The head closure protein of a Sphingomonas phage posed a problem of mixed chemistry. Its strands and loops carry leucines, valines and isoleucines close beside charged residues, and any binder covering such a surface has to bury the greasy groups without stranding the polar ones. The binder here was a nanobody, numbered sequentially along its chain.

Target sequence: MKRGKGLSSRLNNEIEIVRKVETDTGTGGSTESWQVLAKVPAEVICLSGREVLTEKVLQGIRVYRITIRHRTDVSEECQVRYGDEDLNIRAALDPKGQREETVILADTDGALPTR

Starting nanobody: QVQLQESGGGLVQAGGSLRLSCAASGNTSNIYYTGWYRQAPGKERELVASIGRYGTTNYADSVKGRFTISRDNAKNTVYLQMNSLKPEDTAVYYCAAREFKIDLEKLQYVEIGLYWGQGTQVTVSS

Predicted complex (target, then binder):
Amino acid sequence: MKRGKGLSSRLNNEIEIVRKVETDTGTGGSTESWQVLAKVPAEVICLSGREVLTEKVLQGIRVYRITIRHRTDVSEECQVRYGDEDLNIRAALDPKGQREETVILADTDGALPTR
Amino acid sequence: QVQLQESGGGLVQAGGSLRLSCAASGNTSNIYYTGWYRQAPGKERELVASIGRYGTTNYADSVKGRFTISRDNAKNTVYLQMNSLKPEDTAVYYCAAREFKIDLEKLQYVEIGLYWGQGTQVTVSS
């Protein structure tokens, strides 16, 4: 059967979800790197107009709503890679509570380079 | 409730510098953007510079390279360093702060407050 309206038909892009990790050197000090949690299919929608603060637009900040299959290990401590962009996560939640999808609000504001 | 107090305005000769301060008090935990606007006599109020919660800045074209906006989070104070001042910079400068929250059902930003200072005069003589 065709599922043209279902979640899988909407996941036409790909993102990477990353988080910062620190590695202890064993003699004091640490190093920081970015660990890839997942590389997943996503729906990526650039928000505009009523969905975006006017000041974010004036500052050249891009804001995205990103939908992926449900997972519980995505938080505001993570970043998203989408193409050449690094994005900070502002919210990640399951809006219907059905454990089918996770919806992420993310933007370029203050995002650290992860590569 | 947020109150903003500007300071640092005054009279300066062309080519000179001033540093404006905008001290915020009250519950500032949801302030997302702080900016400087200016209004010259007979003109509309215009954005000069703004700084977001996460450090992203924006400048009007007329002030790029001359003005720098910055923030001291420990003091809840935003600064505008104005260098190479011109007579055309003469105006009342206003600080504004914008409060936002994320609406979790709509997954979008919602403005919940906008606060203005009373203004500080900057006069640049030629």

All structures and outcomes below were computed, and none was measured. Each mutant was made from the template, meaning the best design so far, and compared with it. The starting nanobody, which served as the first template, could not be placed on the target with confidence.

The first mutant combined S50->D and Y54->K in CDR2, where neither original residue had contacts that could be trusted. As a result of the pair, predicted affinity was lost. The mutant had no reliable pose either, so neither new charge could be singled out, and both were discarded.

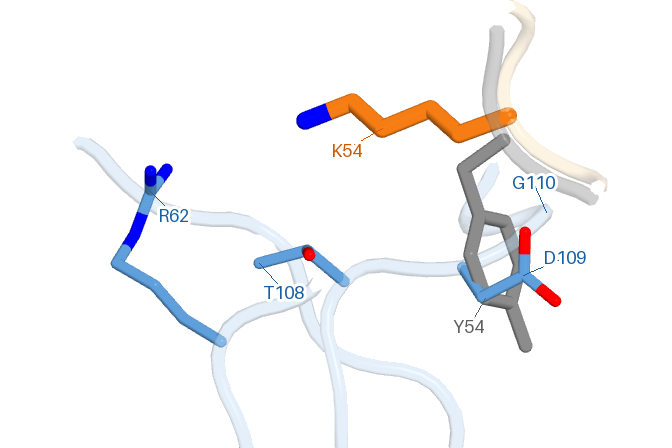
Y54->K near target R62, T108, D109 and G110, with the old binder laid onto the new pose, the old side chain gray, the new one orange and target residues blue. Here and below, any dashes link polar atoms that lie close in one sampled model; some don't hold up in repeat predictions, and the text doesn't count them.

I102->P changed a CDR3 residue whose partners were likewise unknown. Placed in the template, it shifted predicted binding unfavorably. The pose remained uncertain and offered no explanation, although proline generally restricts a loop and removes a backbone hydrogen-bond donor. The isoleucine stayed.

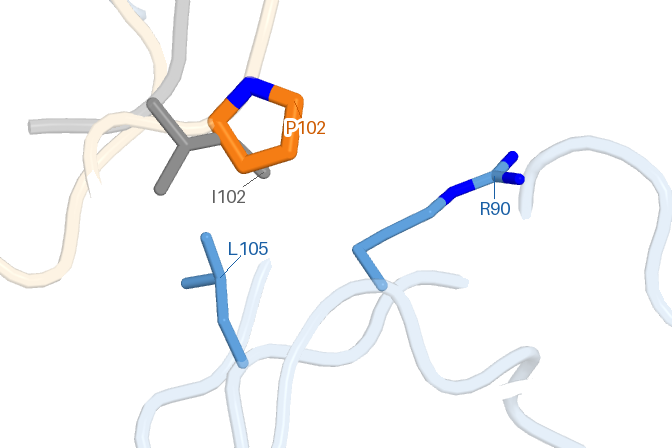
I102->P with target R90 and L105.

L104->T lay two residues further along CDR3, again with no established contacts. With this substitution, predicted binding went up. The complex now had a credible pose, in which binder T104 rested against target L93. A smaller, beta-branched residue may have let the loop settle onto the target's strands. This mutant became the template.

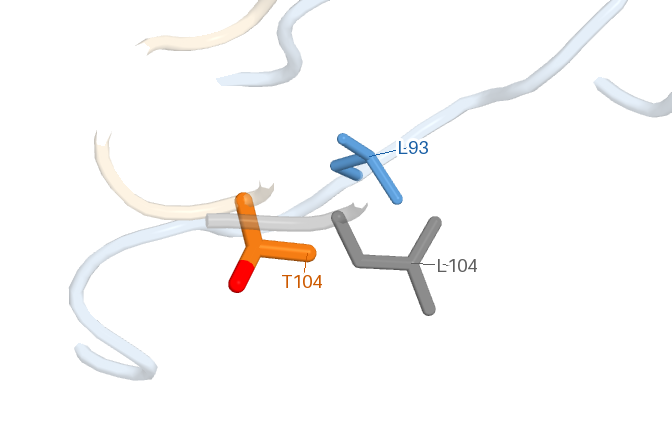
L104->T with target L93.

Y109->K replaced a CDR3 tyrosine that lay against target V63 and R90. Binding was expected to decrease sharply relative to the template. The pose became unreliable again. An aromatic ring can cover a valine and lie along an arginine, whereas lysine probably offered too little surface and brought like charges together. The tyrosine was retained.

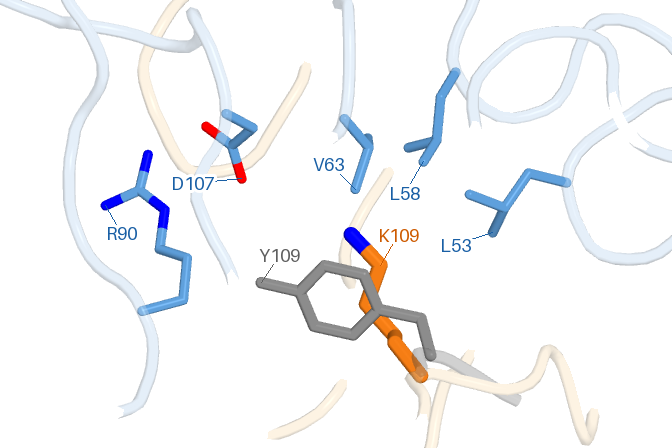
Y109->K, laid onto the earlier design's pose, with target L53, L58, V63, R90 and D107.

The next mutant paired Y33->F in CDR1 with K106->Y in CDR3. Binder Y33 had touched target V57, and the backbone of binder K106 had hydrogen-bonded to target R65. Together they yielded a binder predicted to grip more firmly. F33 nestled against target L58, Q59 and I61, while Y106 kept the backbone bond. Binder L107 traded target P95 for I104 and L105, and binder Y109 also reached L105. Better nonpolar packing, or removing a positive charge near target R65, could have helped, but this mutant could not separate them. Both substitutions were carried forward.

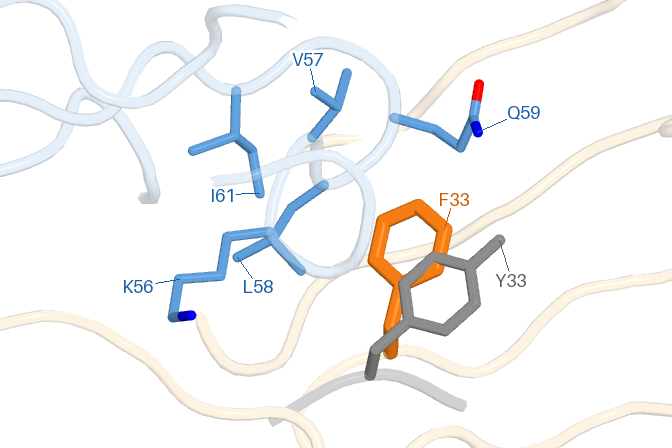
Y33->F with target K56, V57, L58, Q59 and I61.

G52->A added a methyl group to a CDR2 residue that only grazed target I61 and D109. My read of the prediction was a probable gain in affinity. The alanine made no closer contact itself, but binder Y32 now leaned on target D109 and hydrogen-bonded to it. The benefit was plausibly indirect, since alanine permits fewer backbone conformations than glycine and may have steadied the loop. A52 joined the template.

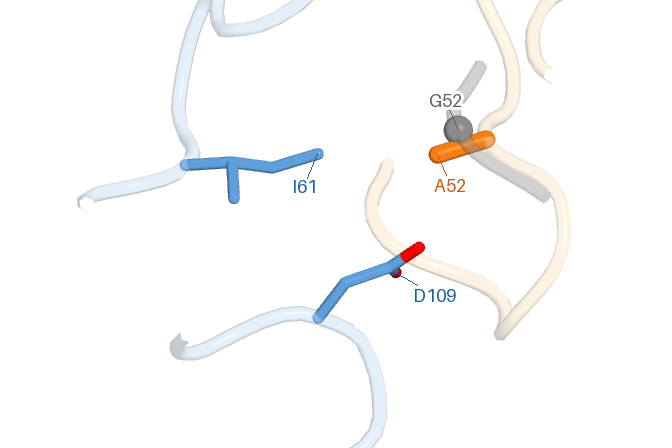
G52->A with target I61 and D109.

R53->S shortened the neighboring CDR2 residue, which had only brushed target D109. As a result, a great deal of predicted affinity was lost. Serine brushed the same aspartate, binder Y32 lost its packing there, and binder R98 picked up target V57. These small changes hardly explained so large a drop. A positive charge near the aspartate may have mattered even without a salt bridge. The arginine stayed.

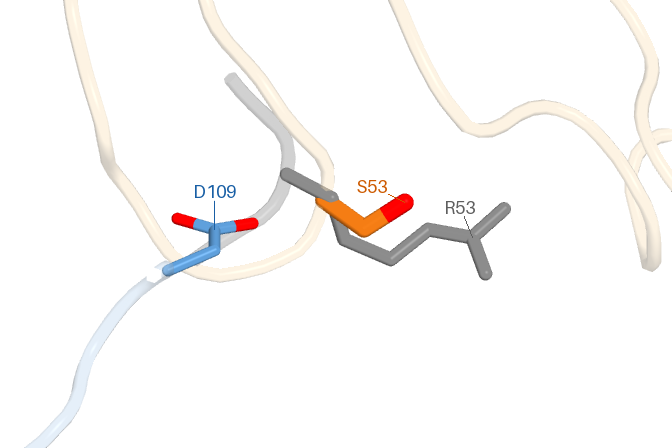
R53->S with target D109.

Y32->L removed a CDR1 ring that lay against target I61 and D109 and hydrogen-bonded to the latter. Placed in the template, it shifted predicted binding favorably. The leucine had no lasting contact with the target. However, the backbone of binder R53 now bonded to target D109, binder N58 met target G60, and binder R98 met target Q59, while binder L107 let go of target I104. The tyrosine may have been occupying an aspartate that CDR2 could hold better. L32 was adopted.

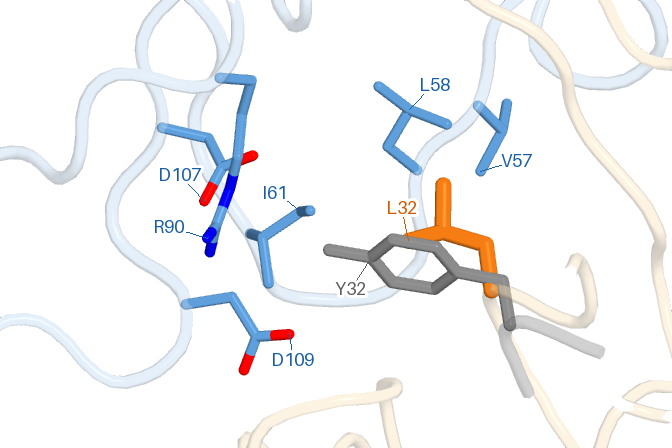
Y32->L with target V57, L58, I61, R90, D107 and D109.

Q108->E put a negative charge on a CDR3 residue at the fringe of target L47, R65 and L105. With this substitution, predicted binding stayed put. The glutamate formed a salt bridge with target R65, while the binder's own framework L47 lost touch with target Q59. An exposed ion pair often barely repays the cost of shedding water, which may have been the case here. The template kept its glutamine.

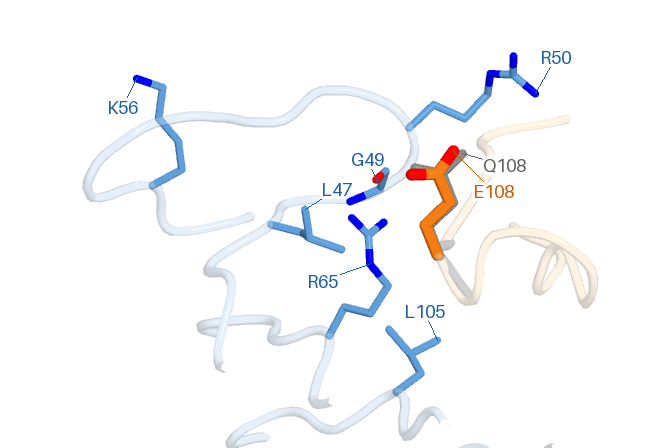
Q108->E with target L47, G49, R50, K56, R65 and L105.

R53->K exchanged one basic residue for another, at a position whose backbone now bonded to target D109. Binding was expected to stay level with the template. Lysine preserved that bond. Set beside the serine result, this suggested that a long, positive side chain was useful but that arginine's guanidinium group was dispensable. The template was unchanged.

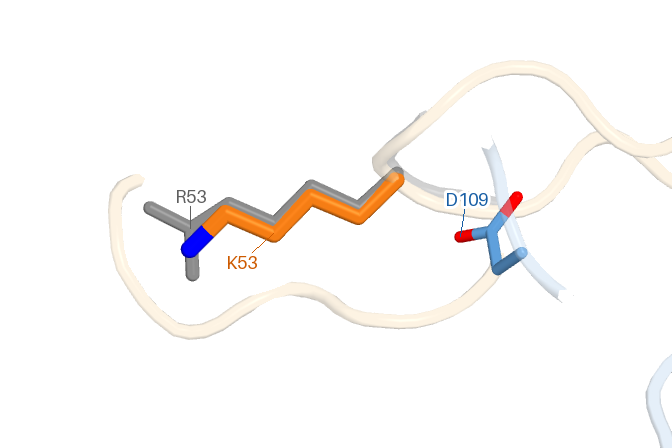
R53->K with target D109.

Y54->N altered a CDR2 residue whose side chain lay against target R90 and D109 and whose backbone bonded to D109. It yielded a binder predicted to grip far less firmly. No dependable pose remained. Asparagine could in principle have made the same backbone bond, so the missing ring was the likelier cause. The earlier lysine at this position had also fared worse, though alongside another substitution. Y54 was kept.

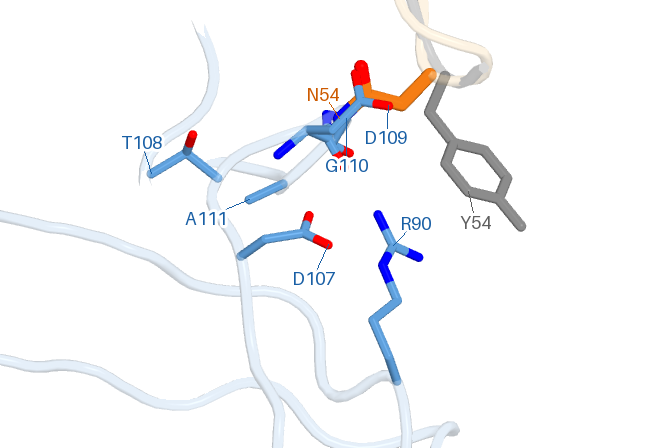
Y54->N, laid onto the earlier design's pose, with target R90, D107, T108, D109, G110 and A111.

R53->M and G55->V were made together, at CDR2 positions that each bonded to target D109 through the backbone. My read of the prediction was a probable large loss in affinity. M53 lost its bond and instead lay against target L58, I61 and D109, while V55 kept its bond and pressed on D109. Binder A52, T56 and N58 gained contacts along target L58 to G60, but binder F33 lost its hold on L58, Q59 and I61. Methionine may have displaced that ring, the lost charge may have mattered, or valine may have strained the turn. Neither substitution could be blamed alone, and neither was kept.

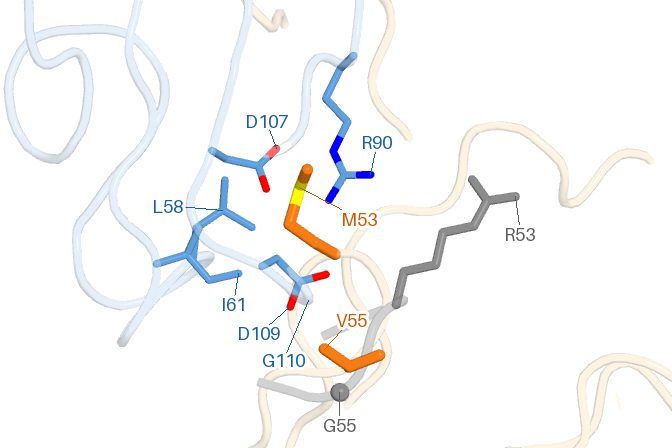
R53->M and G55->V with target L58, I61, R90, D107, D109 and G110.

F33->Y restored the hydroxyl to the CDR1 ring that sat against target L58, Q59 and I61. As a result, predicted affinity was lost. Tyrosine kept those contacts and even added a hydrogen bond to the backbone of target Q59, while binder L107 slipped from target R65 toward I104. The new bond perhaps failed to pay for partly burying a hydroxyl. This reversal supported a role for F33 in the earlier paired gain, while leaving that of Y106 unresolved. Phenylalanine stayed.

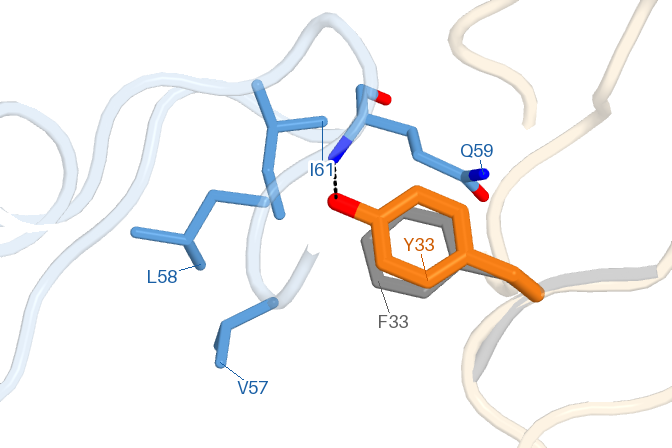
F33->Y with target V57, L58, Q59 and I61.

I102->F enlarged a CDR3 residue that rested on target R90 and L105. Placed in the template, it shifted predicted binding very unfavorably. The ring touched target L93 and L105 but no longer R90. Binder L107 gained a backbone bond to target R65 yet lost L93 and L105, and binder L47 lost target Q59. The ring seemed to have crowded L107 out of its place. Since proline had also done worse, the position probably needed isoleucine's particular shape, and I102 was retained.

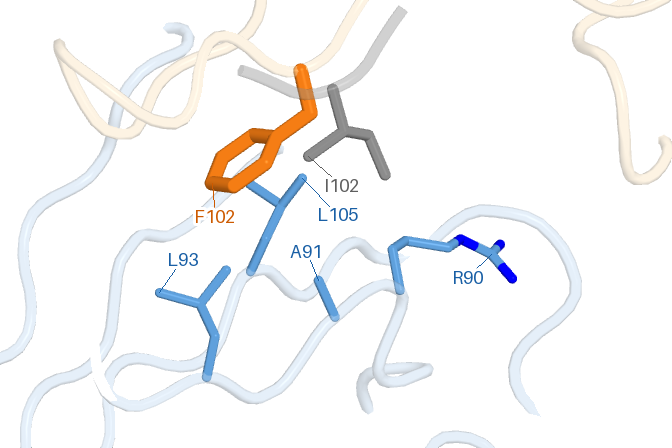
I102->F with target R90, A91, L93 and L105.

L107->N made a CDR3 residue polar where it had sat among target R65, A91, L93, V103 and L105. With this substitution, predicted binding went down steeply. Asparagine hydrogen-bonded to the backbone of target V103 and still touched V103 and L105, but lost the rest. An amide of similar size was apparently a poor replacement for leucine on this greasy patch, and it was dropped.

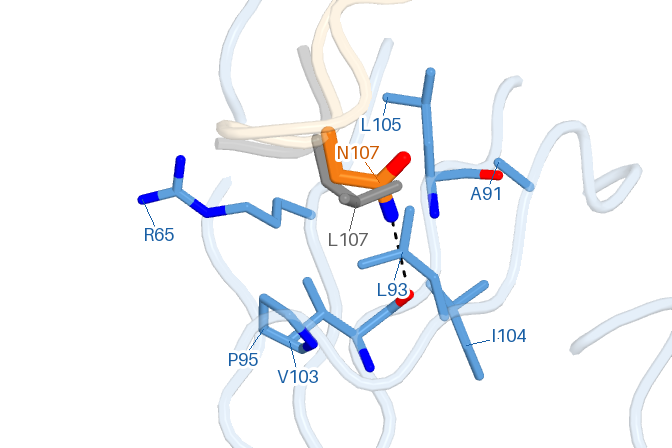
L107->N with target R65, A91, L93, P95, V103, I104 and L105.

The best design overall was the template established by Y32->L, which also carried Y33->F, G52->A, L104->T and K106->Y. It had a confidently modelled interface and was predicted to bind far better than the starting nanobody.

Final nanobody: QVQLQESGGGLVQAGGSLRLSCAASGNTSNILFTGWYRQAPGKERELVASIARYGTTNYADSVKGRFTISRDNAKNTVYLQMNSLKPEDTAVYYCAAREFKIDTEYLQYVEIGLYWGQGTQVTVSS

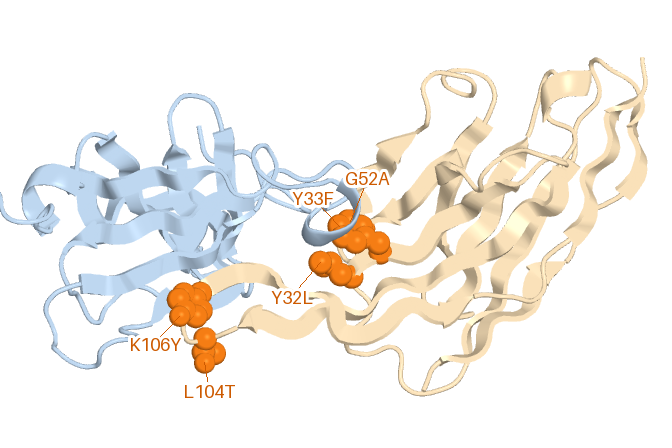
The whole final complex, with the target pale blue, the binder pale orange and side chains that differ from the start as orange spheres.

On the target's strands, the predictions favored closely fitted, largely nonpolar cover from CDR3. Binder L107 filled the patch around target A91, L93, V103 and L105, with binder I102 against target R90 and L105, the small T104 against target L93, and the Y109 ring over target V63 and L105, bonding to target D107. At target D109 they favored backbone hydrogen bonds from binder residues 53 to 56, supported by alanine at 52, arginine or lysine at 53, tyrosine at 54, and leucine over tyrosine at 32. The target loop from V57 to I61 was best met by phenylalanine at binder position 33, with binder L47, S50, N58, R98 and F100 also in contact.

The predictions disfavored a polar residue at binder position 107, a ring or proline at 102, the loss of the ring at 54 or 109, serine at 53, and a hydroxyl on the ring at 33. They did not reward an added hydrogen bond or salt bridge for its own sake, and leaned instead toward preserving the nonpolar fit and the backbone's hold on target D109.